# Editing an antibody against a DUF305 domain-containing protein

The target is a DUF305 domain-containing protein from Alphaproteobacteria. The site in question is a mostly helical surface with a little loop, where methionines and isoleucines lie among charged and polar side chains.

Target sequence: MQNYRIDNLHPEISMKPALLAAFLLAPLPLLAQEADHSGHMMHGNESPATMAFMEANMKMHGAMEIEYTGDADIDFVRGMIAHHQGAIDMARVVLEHGDDPEVKKLAEEIIAAQESEIRWMTEWLEKNGG

The binder is an antibody Fv, starting from this design: VH: QVQLQESGPGLVKPSETLSLTCTVSGFPISLDDWHWVRQAPGKGLEWLGVIAPGGGKKYNTPFTSRLTISVDTSKNQFSLKLSSVTAADTAVYYCARLTGAEDHHWGQGTLVTVSS VL: EIVLTQSPDFQSVTPKEKVTITCRASQTVNFFLHWYQQKPDQSPKLLIKHASILESGIPSRFSGSGSGTDFTLTINSLEAEDAATYYCQQSFKYPFTFGQGTKLEIK

Here is the predicted structure of the unmutated complex.
Amino acid sequence: MQNYRIDNLHPEISMKPALLAAFLLAPLPLLAQEADHSGHMMHGNESPATMAFMEANMKMHGAMEIEYTGDADIDFVRGMIAHHQGAIDMARVVLEHGDDPEVKKLAEEIIAAQESEIRWMTEWLEKNGG
Amino acid sequence: QVQLQESGPGLVKPSETLSLTCTVSGFPISLDDWHWVRQAPGKGLEWLGVIAPGGGKKYNTPFTSRLTISVDTSKNQFSLKLSSVTAADTAVYYCARLTGAEDHHWGQGTLVTVSS
Amino acid sequence: EIVLTQSPDFQSVTPKEKVTITCRASQTVNFFLHWYQQKPDQSPKLLIKHASILESGIPSRFSGSGSGTDFTLTINSLEAEDAATYYCQQSFKYPFTFGQGTKLEIK
Repeated sequence: MQNYRIDNLHPEISMKPALLAAFLLAPLPLLAQEADHSGHMMHGNESPATMAFMEANMKMHGAMEIEYTGDADIDFVRGMIAHHQGAIDMARVVLEHGDDPEVKKLAEEIIAAQESEIRWMTEWLEKNGG
Repeated sequence: QVQLQESGPGLVKPSETLSLTCTVSGFPISLDDWHWVRQAPGKGLEWLGVIAPGGGKKYNTPFTSRLTISVDTSKNQFSLKLSSVTAADTAVYYCARLTGAEDHHWGQGTLVTVSS
Repeated sequence: EIVLTQSPDFQSVTPKEKVTITCRASQTVNFFLHWYQQKPDQSPKLLIKHASILESGIPSRFSGSGSGTDFTLTINSLEAEDAATYYCQQSFKYPFTFGQGTKLEIK
């Protein structure tokens, strides 16, 4: 279906107290404020983070539209590379726009693990005609 | 810094195949989508297609029968082949990174002239 | 295919004045609309992504607005270096498409 459909935004996306950013970041989380003040915006489309998440999701959906060969091993590996890249893209969005250090640490771990798996899958395809 | 550079013949005869390569430096090609765009002299930009991680591809409708985009991860390159060219395919061809959380990048472009 | 129609095709403008360029999509692209600047013999340069987000390093005199089908690029106080052709582009749905371009010249 369309990559554009906006699902429900989870209101607790940033329920975590943003306790520590006080040092270098004076003005804090203004992004949601700007979106709210415009009055023109639909659900979540005023936040740079939300726009980036939606773009990552649409990009992954397009990448996962592969032509199946009928070989389950090749088809699985090709699809999983696209899926993993989508997860990495979403993790990078939270590293850029998020405030919670625990969530950011999780995002870093996701990137490292899934980049390693993508390298393995890419090499496997090269060896196996995929 | 991520850089994209097109290479290939600048002159192609009608009915033959136009073939270009984009070399990506500073970023692993397997970790993003890569696009081809062209611009005929004095005209606007025309999107040709994309190749994604895992090999998924999308081509612009007029080109689905003539266009092939492929990737060579060992060389960190992706390629364009456009078969059965005519004078209408004369254009500056760009490789590009058009989506992503970070930066958009364009190659400098390479003019391909289709002429006898 | 989503057609993007820009207006005007061409505009001759005095420095320091405000310039407005519009882009209309034939169907919704939500906010997945981007603006590029292209000078002669150069690659396109991204100015605005997602309708309204100014790219790093782009002067603040550039701004973008809109969502759905109607989008606007604004240059609040035109500088001579802004003479260029401007394109909108959508990334909502394949095939990606560009507007036909708006050429700005300095009077």

All structures and binding effects described here are computed, and none is measured. Heavy and light chain residues carry the prefixes H: and L:, while target residues have none. Numbering runs sequentially along each chain. Each trial edits the parent, meaning the best design so far, and is compared with it.

## Trial 1: L:Ser52Arg

L:Ser52, in CDR-L2, only grazes Met51. With arginine there, computed binding is essentially unchanged, and the starting design remains the parent. The longer side chain lies against Glu46 and hydrogen-bonds to its backbone. Perhaps the cost of ordering a flexible arginine offsets that contact.

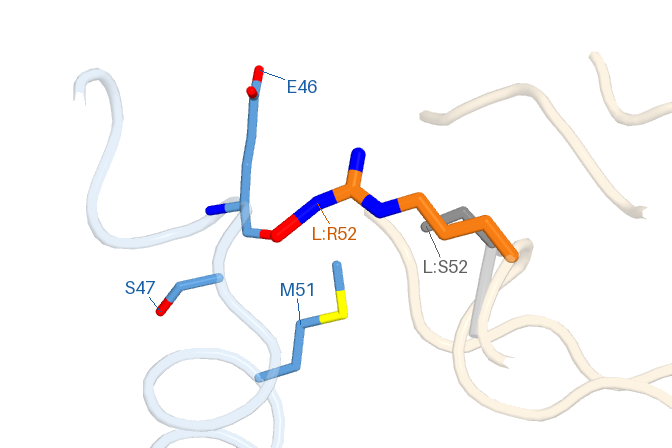
L:Ser52Arg beside Glu46, Ser47 and Met51, with the old side chain in gray, the new one in orange and target residues in blue. In every panel, a dashed line is a polar contact in that particular model; the text counts only contacts that most of the models share.

## Trial 2: H:Leu31Asp + H:Asp33Glu + H:Thr99Asp

In CDR-H1, H:Leu31 rests against Glu115 and Ile118 and makes a backbone hydrogen bond to Gln85, while H:Asp33 contacts Lys59. H:Thr99, in CDR-H3, skims Glu55 and Lys59.

The combination is predicted to impair binding severely and is dropped. No reliable binding geometry emerges, so the new contacts are unknown. Placing acids near Glu115 and Glu55 could cause repulsion, but no single edit can be blamed.

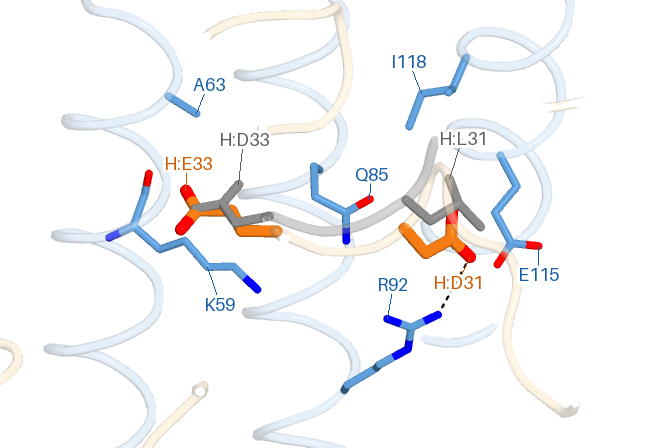
H:Leu31Asp and H:Asp33Glu with Lys59, Gln85, Glu115 and Ile118.

## Trial 3: L:Phe31His

L:Phe31, in CDR-L1, lays its ring against Asn45 and Met51. Histidine is expected to leave affinity about the same, so the parent keeps phenylalanine. The new ring retains the Met51 contact but loses Asn45. Elsewhere, H:Thr99 settles against Lys59 and the H:Gly100 backbone hydrogen-bonds to Glu55. A smaller, more polar ring seems adequate here.

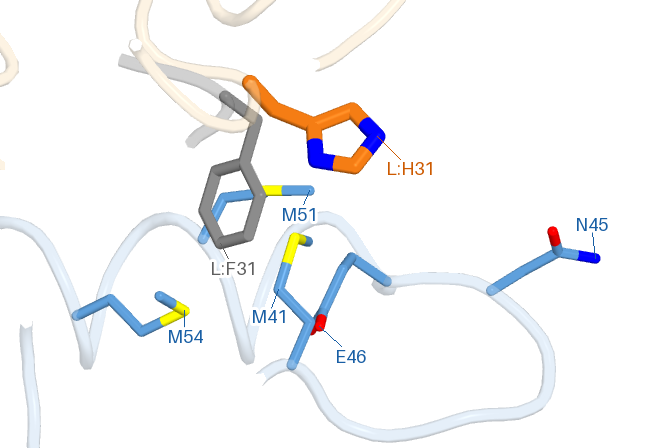
L:Phe31His with Asn45, Met51 and Met54.

## Trial 4: L:Phe31Ile

The same phenylalanine, next to Asn45 and Met51, now becomes isoleucine. Computed binding goes down sharply, and the edit is discarded. The complex cannot be modelled with confidence. Since histidine is tolerated, shape may matter more than hydrophobicity: a compact, flat ring seems to fit where a branched side chain does not.

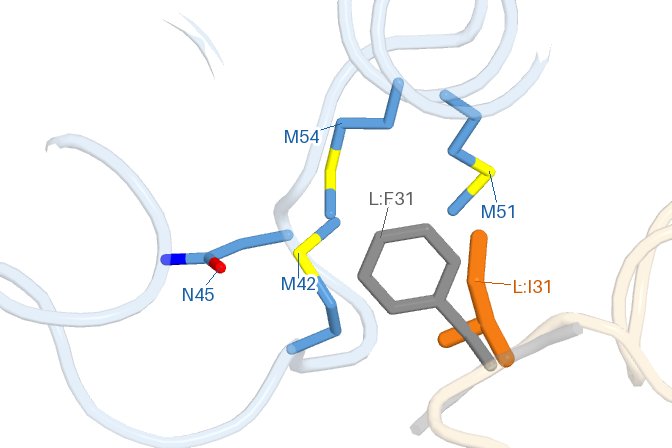
L:Phe31Ile with Met42, Asn45, Met51 and Met54.

## Trial 5: H:Asp33Glu + H:Pro53Phe + L:Ser91Gly

H:Asp33 contacts Lys59, H:Pro53 in CDR-H2 sits against Gln85, and L:Ser91 in CDR-L3 brushes Glu55 and Met58. Together the edits are predicted to destabilize the complex, and none is kept. The antibody's placement is too uncertain for contacts to explain why. Removing a proline and adding a glycine could both loosen their loops.

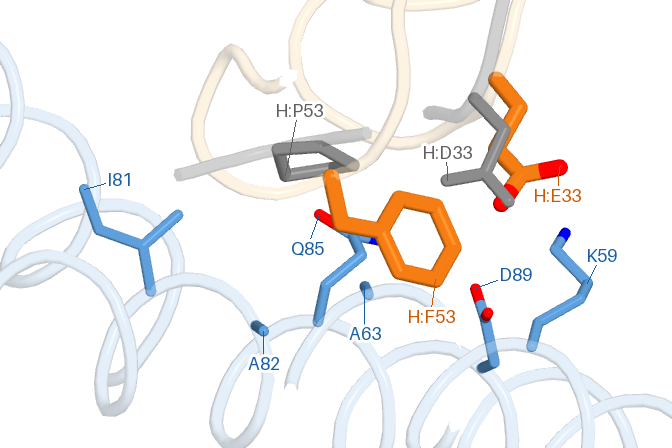
H:Pro53Phe and H:Asp33Glu with Lys59, Ala63, Ile81 and Gln85.

## Trial 6: H:Gly56Thr

H:Gly56, in CDR-H2, has only glancing contact with Ala63 and Ile66. Threonine is predicted to improve binding, and this variant becomes the parent.

The new side chain nestles against Ala63 and hydrogen-bonds to its backbone. Threonine offers both a methyl group and a hydroxyl in little space, which probably lets it fill a small gap while satisfying a polar backbone group.

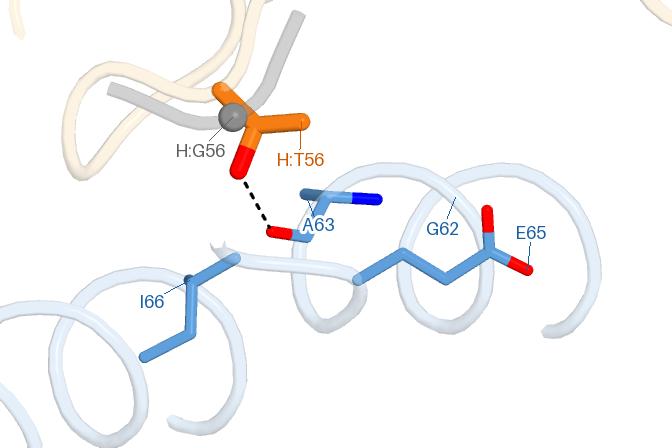
H:Gly56Thr with Gly62, Ala63, Glu65 and Ile66.

## Trial 7: L:Ser52Arg

In this parent, L:Ser52 has no consistent contact with the target. Arginine again leaves computed binding about level and is not adopted. It hydrogen-bonds to the Glu46 backbone and touches both Glu46 and Met51, a reminder that added contacts need not raise predicted affinity.

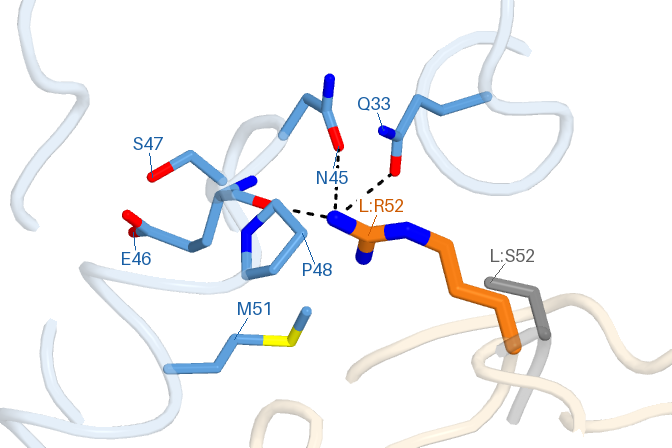
L:Ser52Arg with Glu46, Pro48 and Met51.

## Trial 8: H:Gly54Ile

H:Gly54, another CDR-H2 glycine, lies just within reach of Arg78 and Ile81. Isoleucine is expected to reduce affinity greatly, so glycine stays.

The new side chain meets Ile66, Arg78 and Ile81, but the antibody shifts. H:Ala52 leaves Ala63, H:Pro53 leaves Gln85, and H:Thr56 loses its hydrogen bond. There is probably too little room for isoleucine, or the loop needs a backbone shape that favors glycine.

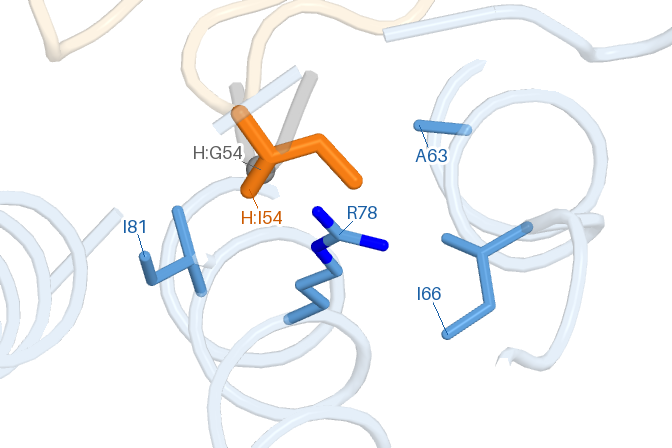
H:Gly54Ile with Ala63, Ile66, Arg78 and Ile81.

## Trial 9: H:Leu31Phe + L:Phe32Leu + L:Phe92Leu

H:Leu31 contacts Gln85, Glu115 and Ile118. L:Phe32, in CDR-L1, covers Met54, Glu55 and Met58, and L:Phe92, in CDR-L3, also leans on Met58. These swaps are predicted to destabilize the complex strongly, and the parent stands.

H:Phe31 adds contacts with Ile88 and Arg119, but L:Leu32 keeps only Glu55, and L:Leu92 hardly reaches Met58. L:Asn30 and L:Phe96 pick up Met54 and Met58 respectively, and H:Thr99 meets Lys59. Aromatic rings pair well with methionine, so their loss is a plausible cause, though the edits are not tested separately.

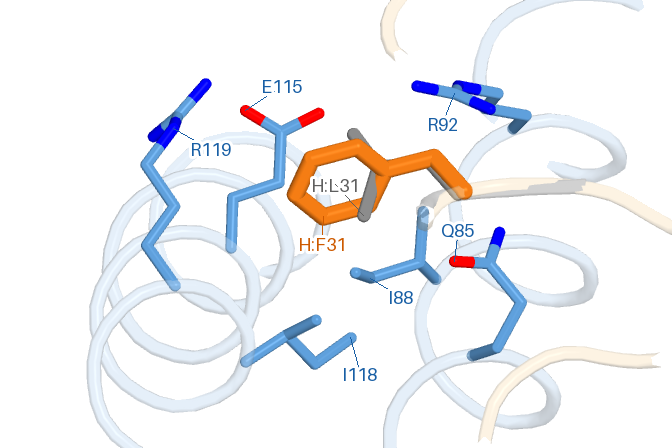
H:Leu31Phe with Gln85, Ile88, Glu115, Ile118 and Arg119.

## Trial 10: H:Ser30Met + L:Asn30Ile + L:Ile53Leu

H:Ser30, in CDR-H1, lightly touches Gln85, Ile118 and Thr122. L:Asn30, in CDR-L1, grazes Met42, and L:Ile53, in CDR-L2, rests on Pro48. Computed binding goes up, and all three edits pass into the new parent.

H:Met30 lies against Ile118, L:Ile30 reaches Met41, and L:Leu53 spans Pro48 and Met51. The H:Gly100 backbone also gains a hydrogen bond to Glu55. Better hydrophobic contact likely helps, but each edit's share is unknown.

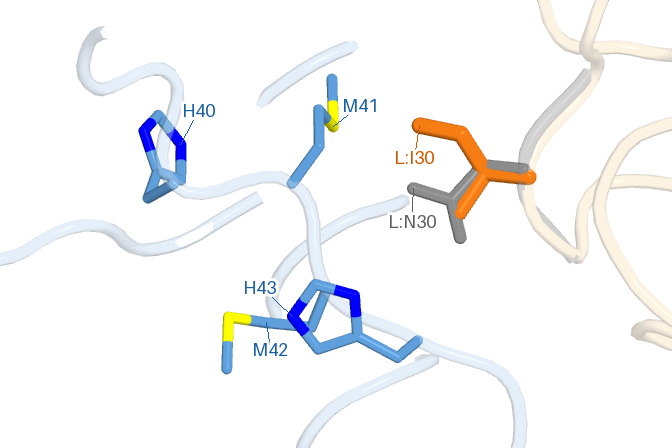
L:Asn30Ile with His40, Met41, Met42 and His43.

## Trial 11: H:Met30Ser + H:Leu31Arg + L:Ser52Arg

H:Met30, which contacts Ile118, returns to serine. H:Leu31 sits against Glu115 and Ile118 with its backbone bonded to Gln85, and L:Ser52 skims Met51. The set is expected to enhance affinity, and the variant takes over as parent.

H:Arg31 keeps leucine's contacts and adds a salt bridge to Glu115 and a side-chain hydrogen bond to Gln85, although it approaches the like-charged Arg92. L:Arg52 bonds to the Glu46 backbone, H:Ser30 makes only faint contact, and H:Asp33 loses Lys59. Because L:Ser52Arg alone makes little difference in earlier parents, H:Arg31 is the likeliest contributor, though this trial does not isolate it.

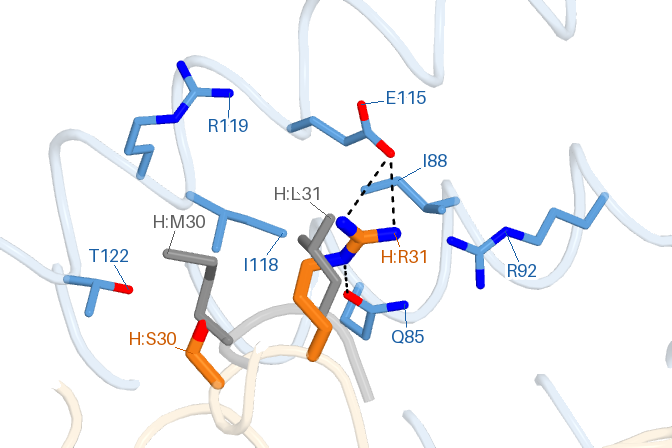
H:Leu31Arg and H:Met30Ser with Gln85, Arg92, Glu115, Ile118 and Thr122.

## Trial 12: H:Arg31Tyr + L:His50Met + L:Arg52Lys

H:Arg31 engages Gln85, Glu115 and Ile118. In CDR-L2, L:His50 touches Met51 and hydrogen-bonds to Glu55, while L:Arg52 bonds to the Glu46 backbone. Replacing all three is predicted to impair binding, so the parent is retained.

H:Tyr31 holds only Gln85. L:Met50 touches Met51 and Glu55 without the hydrogen bond, and L:Lys52 forms a salt bridge with Glu46 and contacts Met51. The antibody moves, separating framework residue H:Thr73 from Thr122 and Glu126. The lost polar interactions may together outweigh the new one.

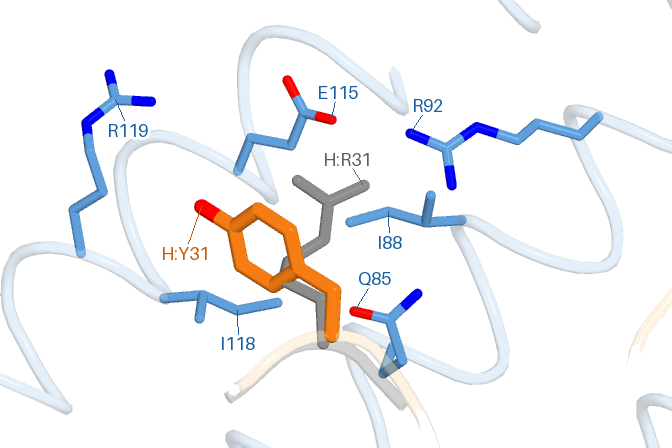
H:Arg31Tyr with Gln85, Arg92, Glu115 and Ile118.

## Trial 13: L:Lys93Val

L:Lys93, in CDR-L3, makes no lasting contact with the target. With valine, computed binding holds roughly steady, and the edit is not carried forward. Valine finds no stable partner either, suggesting that this position lies outside the working interface.

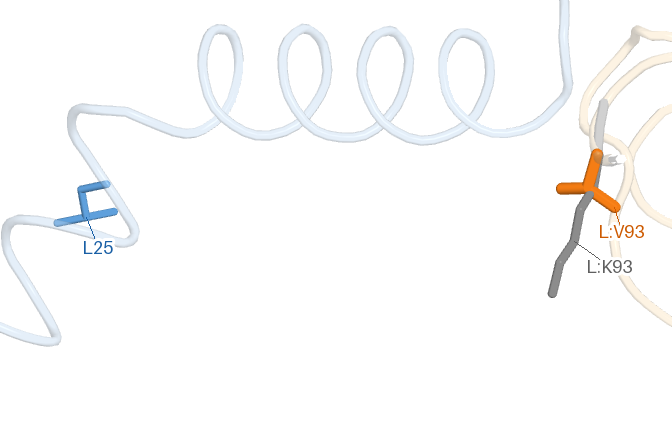
L:Lys93Val with the target's Leu25.

## Trial 14: H:Arg31Leu + L:Phe31Trp + L:Phe32Tyr

H:Arg31 pairs with Glu115 and bonds to Gln85. L:Phe31 lies against Met51 and Met54, and L:Phe32 against Met54, Glu55 and Met58. Computed binding goes down steeply with these edits, and the parent is unchanged.

H:Leu31 lacks the salt bridge and side-chain hydrogen bond. L:Trp31 keeps both methionines and hydrogen-bonds to Glu46, while L:Tyr32 loses Met54. Elsewhere, H:Phe27 meets Arg92 and H:Asp33 regains Lys59. The missing charge pair and a poorer fit of the larger rings could both contribute.

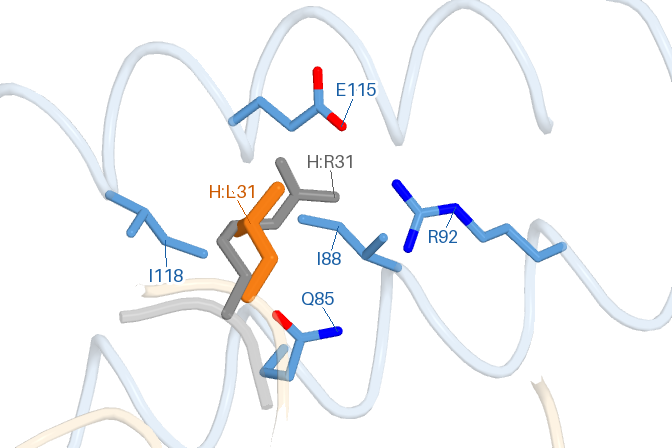
H:Arg31Leu with Gln85, Ile88, Glu115 and Ile118.

## Trial 15: L:Arg52His

L:Arg52 hydrogen-bonds to the Glu46 backbone. Histidine is expected to reduce affinity, so arginine remains. The shorter side chain loses that bond and merely brushes Met51. This cannot be the whole explanation, since serine also lacks the bond yet matches arginine in earlier parents. Histidine may fit awkwardly, or the bond may matter more in this parent.

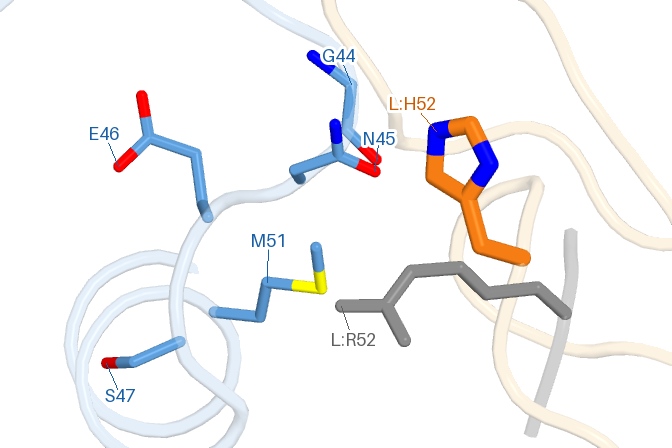
L:Arg52His with Glu46, Ser47 and Met51.

## Trial 16: H:Arg31Asp

This edit reverses the charge of H:Arg31, which pairs with Glu115, bonds to Gln85 and touches Ile118. It is predicted to destabilize the complex and is set aside.

Aspartate keeps just the backbone bond to Gln85 and puts a negative charge near Glu115. The antibody shifts, with H:Thr73 losing Thr122 and Glu126 while L:Arg52 settles against Glu46. Trading attraction for repulsion, with a shorter side chain besides, probably accounts for the decline.

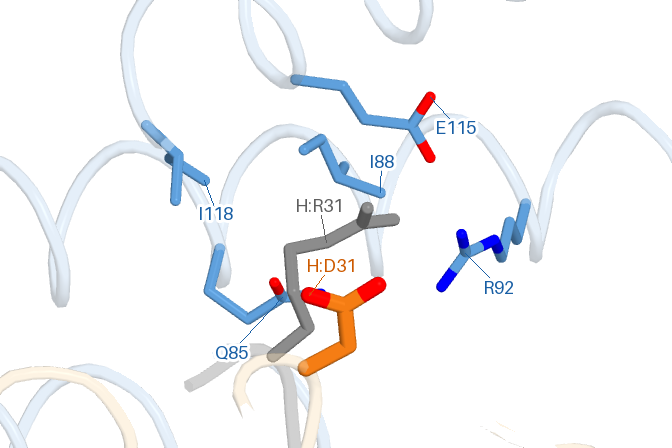
H:Arg31Asp with Gln85, Arg92, Glu115 and Ile118.

## The final design

The variant from trial 11 ranks highest, with a confidently modelled interface and computed binding far above the start. Its net edits are H:Leu31Arg + H:Gly56Thr + L:Asn30Ile + L:Ser52Arg + L:Ile53Leu.

Final sequence: VH: QVQLQESGPGLVKPSETLSLTCTVSGFPISRDDWHWVRQAPGKGLEWLGVIAPGGTKKYNTPFTSRLTISVDTSKNQFSLKLSSVTAADTAVYYCARLTGAEDHHWGQGTLVTVSS VL: EIVLTQSPDFQSVTPKEKVTITCRASQTVIFFLHWYQQKPDQSPKLLIKHARLLESGIPSRFSGSGSGTDFTLTINSLEAEDAATYYCQQSFKYPFTFGQGTKLEIK

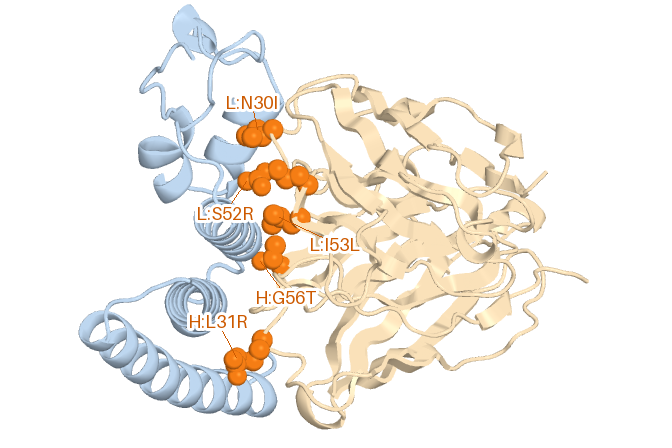
The whole final complex, with the target in pale blue, the binder in pale orange and side chains that differ from the start as orange spheres.

## What this target wants from a binder

On the heavy chain, the predictions favor matched charges and hydrogen bonds. A long, positive side chain like H:Arg31 suits Glu115 and Gln85, and a small hydroxyl-bearing one like H:Thr56 suits Ala63. Salt bridges join H:Asp32 to Lys59 and H:Lys58 to Glu65, and framework residues H:Thr73 and H:Ser74 bond to Glu126, though no trial edits these four. In CDR-H3, H:Thr99 and H:Gly100 bond to Lys59 and Glu55.

On the light chain, they favor modest-sized aromatic rings over Met51, Met54 and Met58, supplied by L:Phe31, L:Phe32 and L:Phe92. Alongside, L:Leu53 gives hydrophobic cover to Pro48 and Met51, while L:His50 and L:Arg52 hydrogen-bond to Glu55 and the Glu46 backbone.

The predictions argue against an acid facing Glu115, a bulky replacement for H:Gly54, isoleucine in place of L:Phe31 and histidine in place of L:Arg52. Less certainly, because the evidence comes from combined edits, they also disfavor removing or enlarging the rings that cover the target's methionines.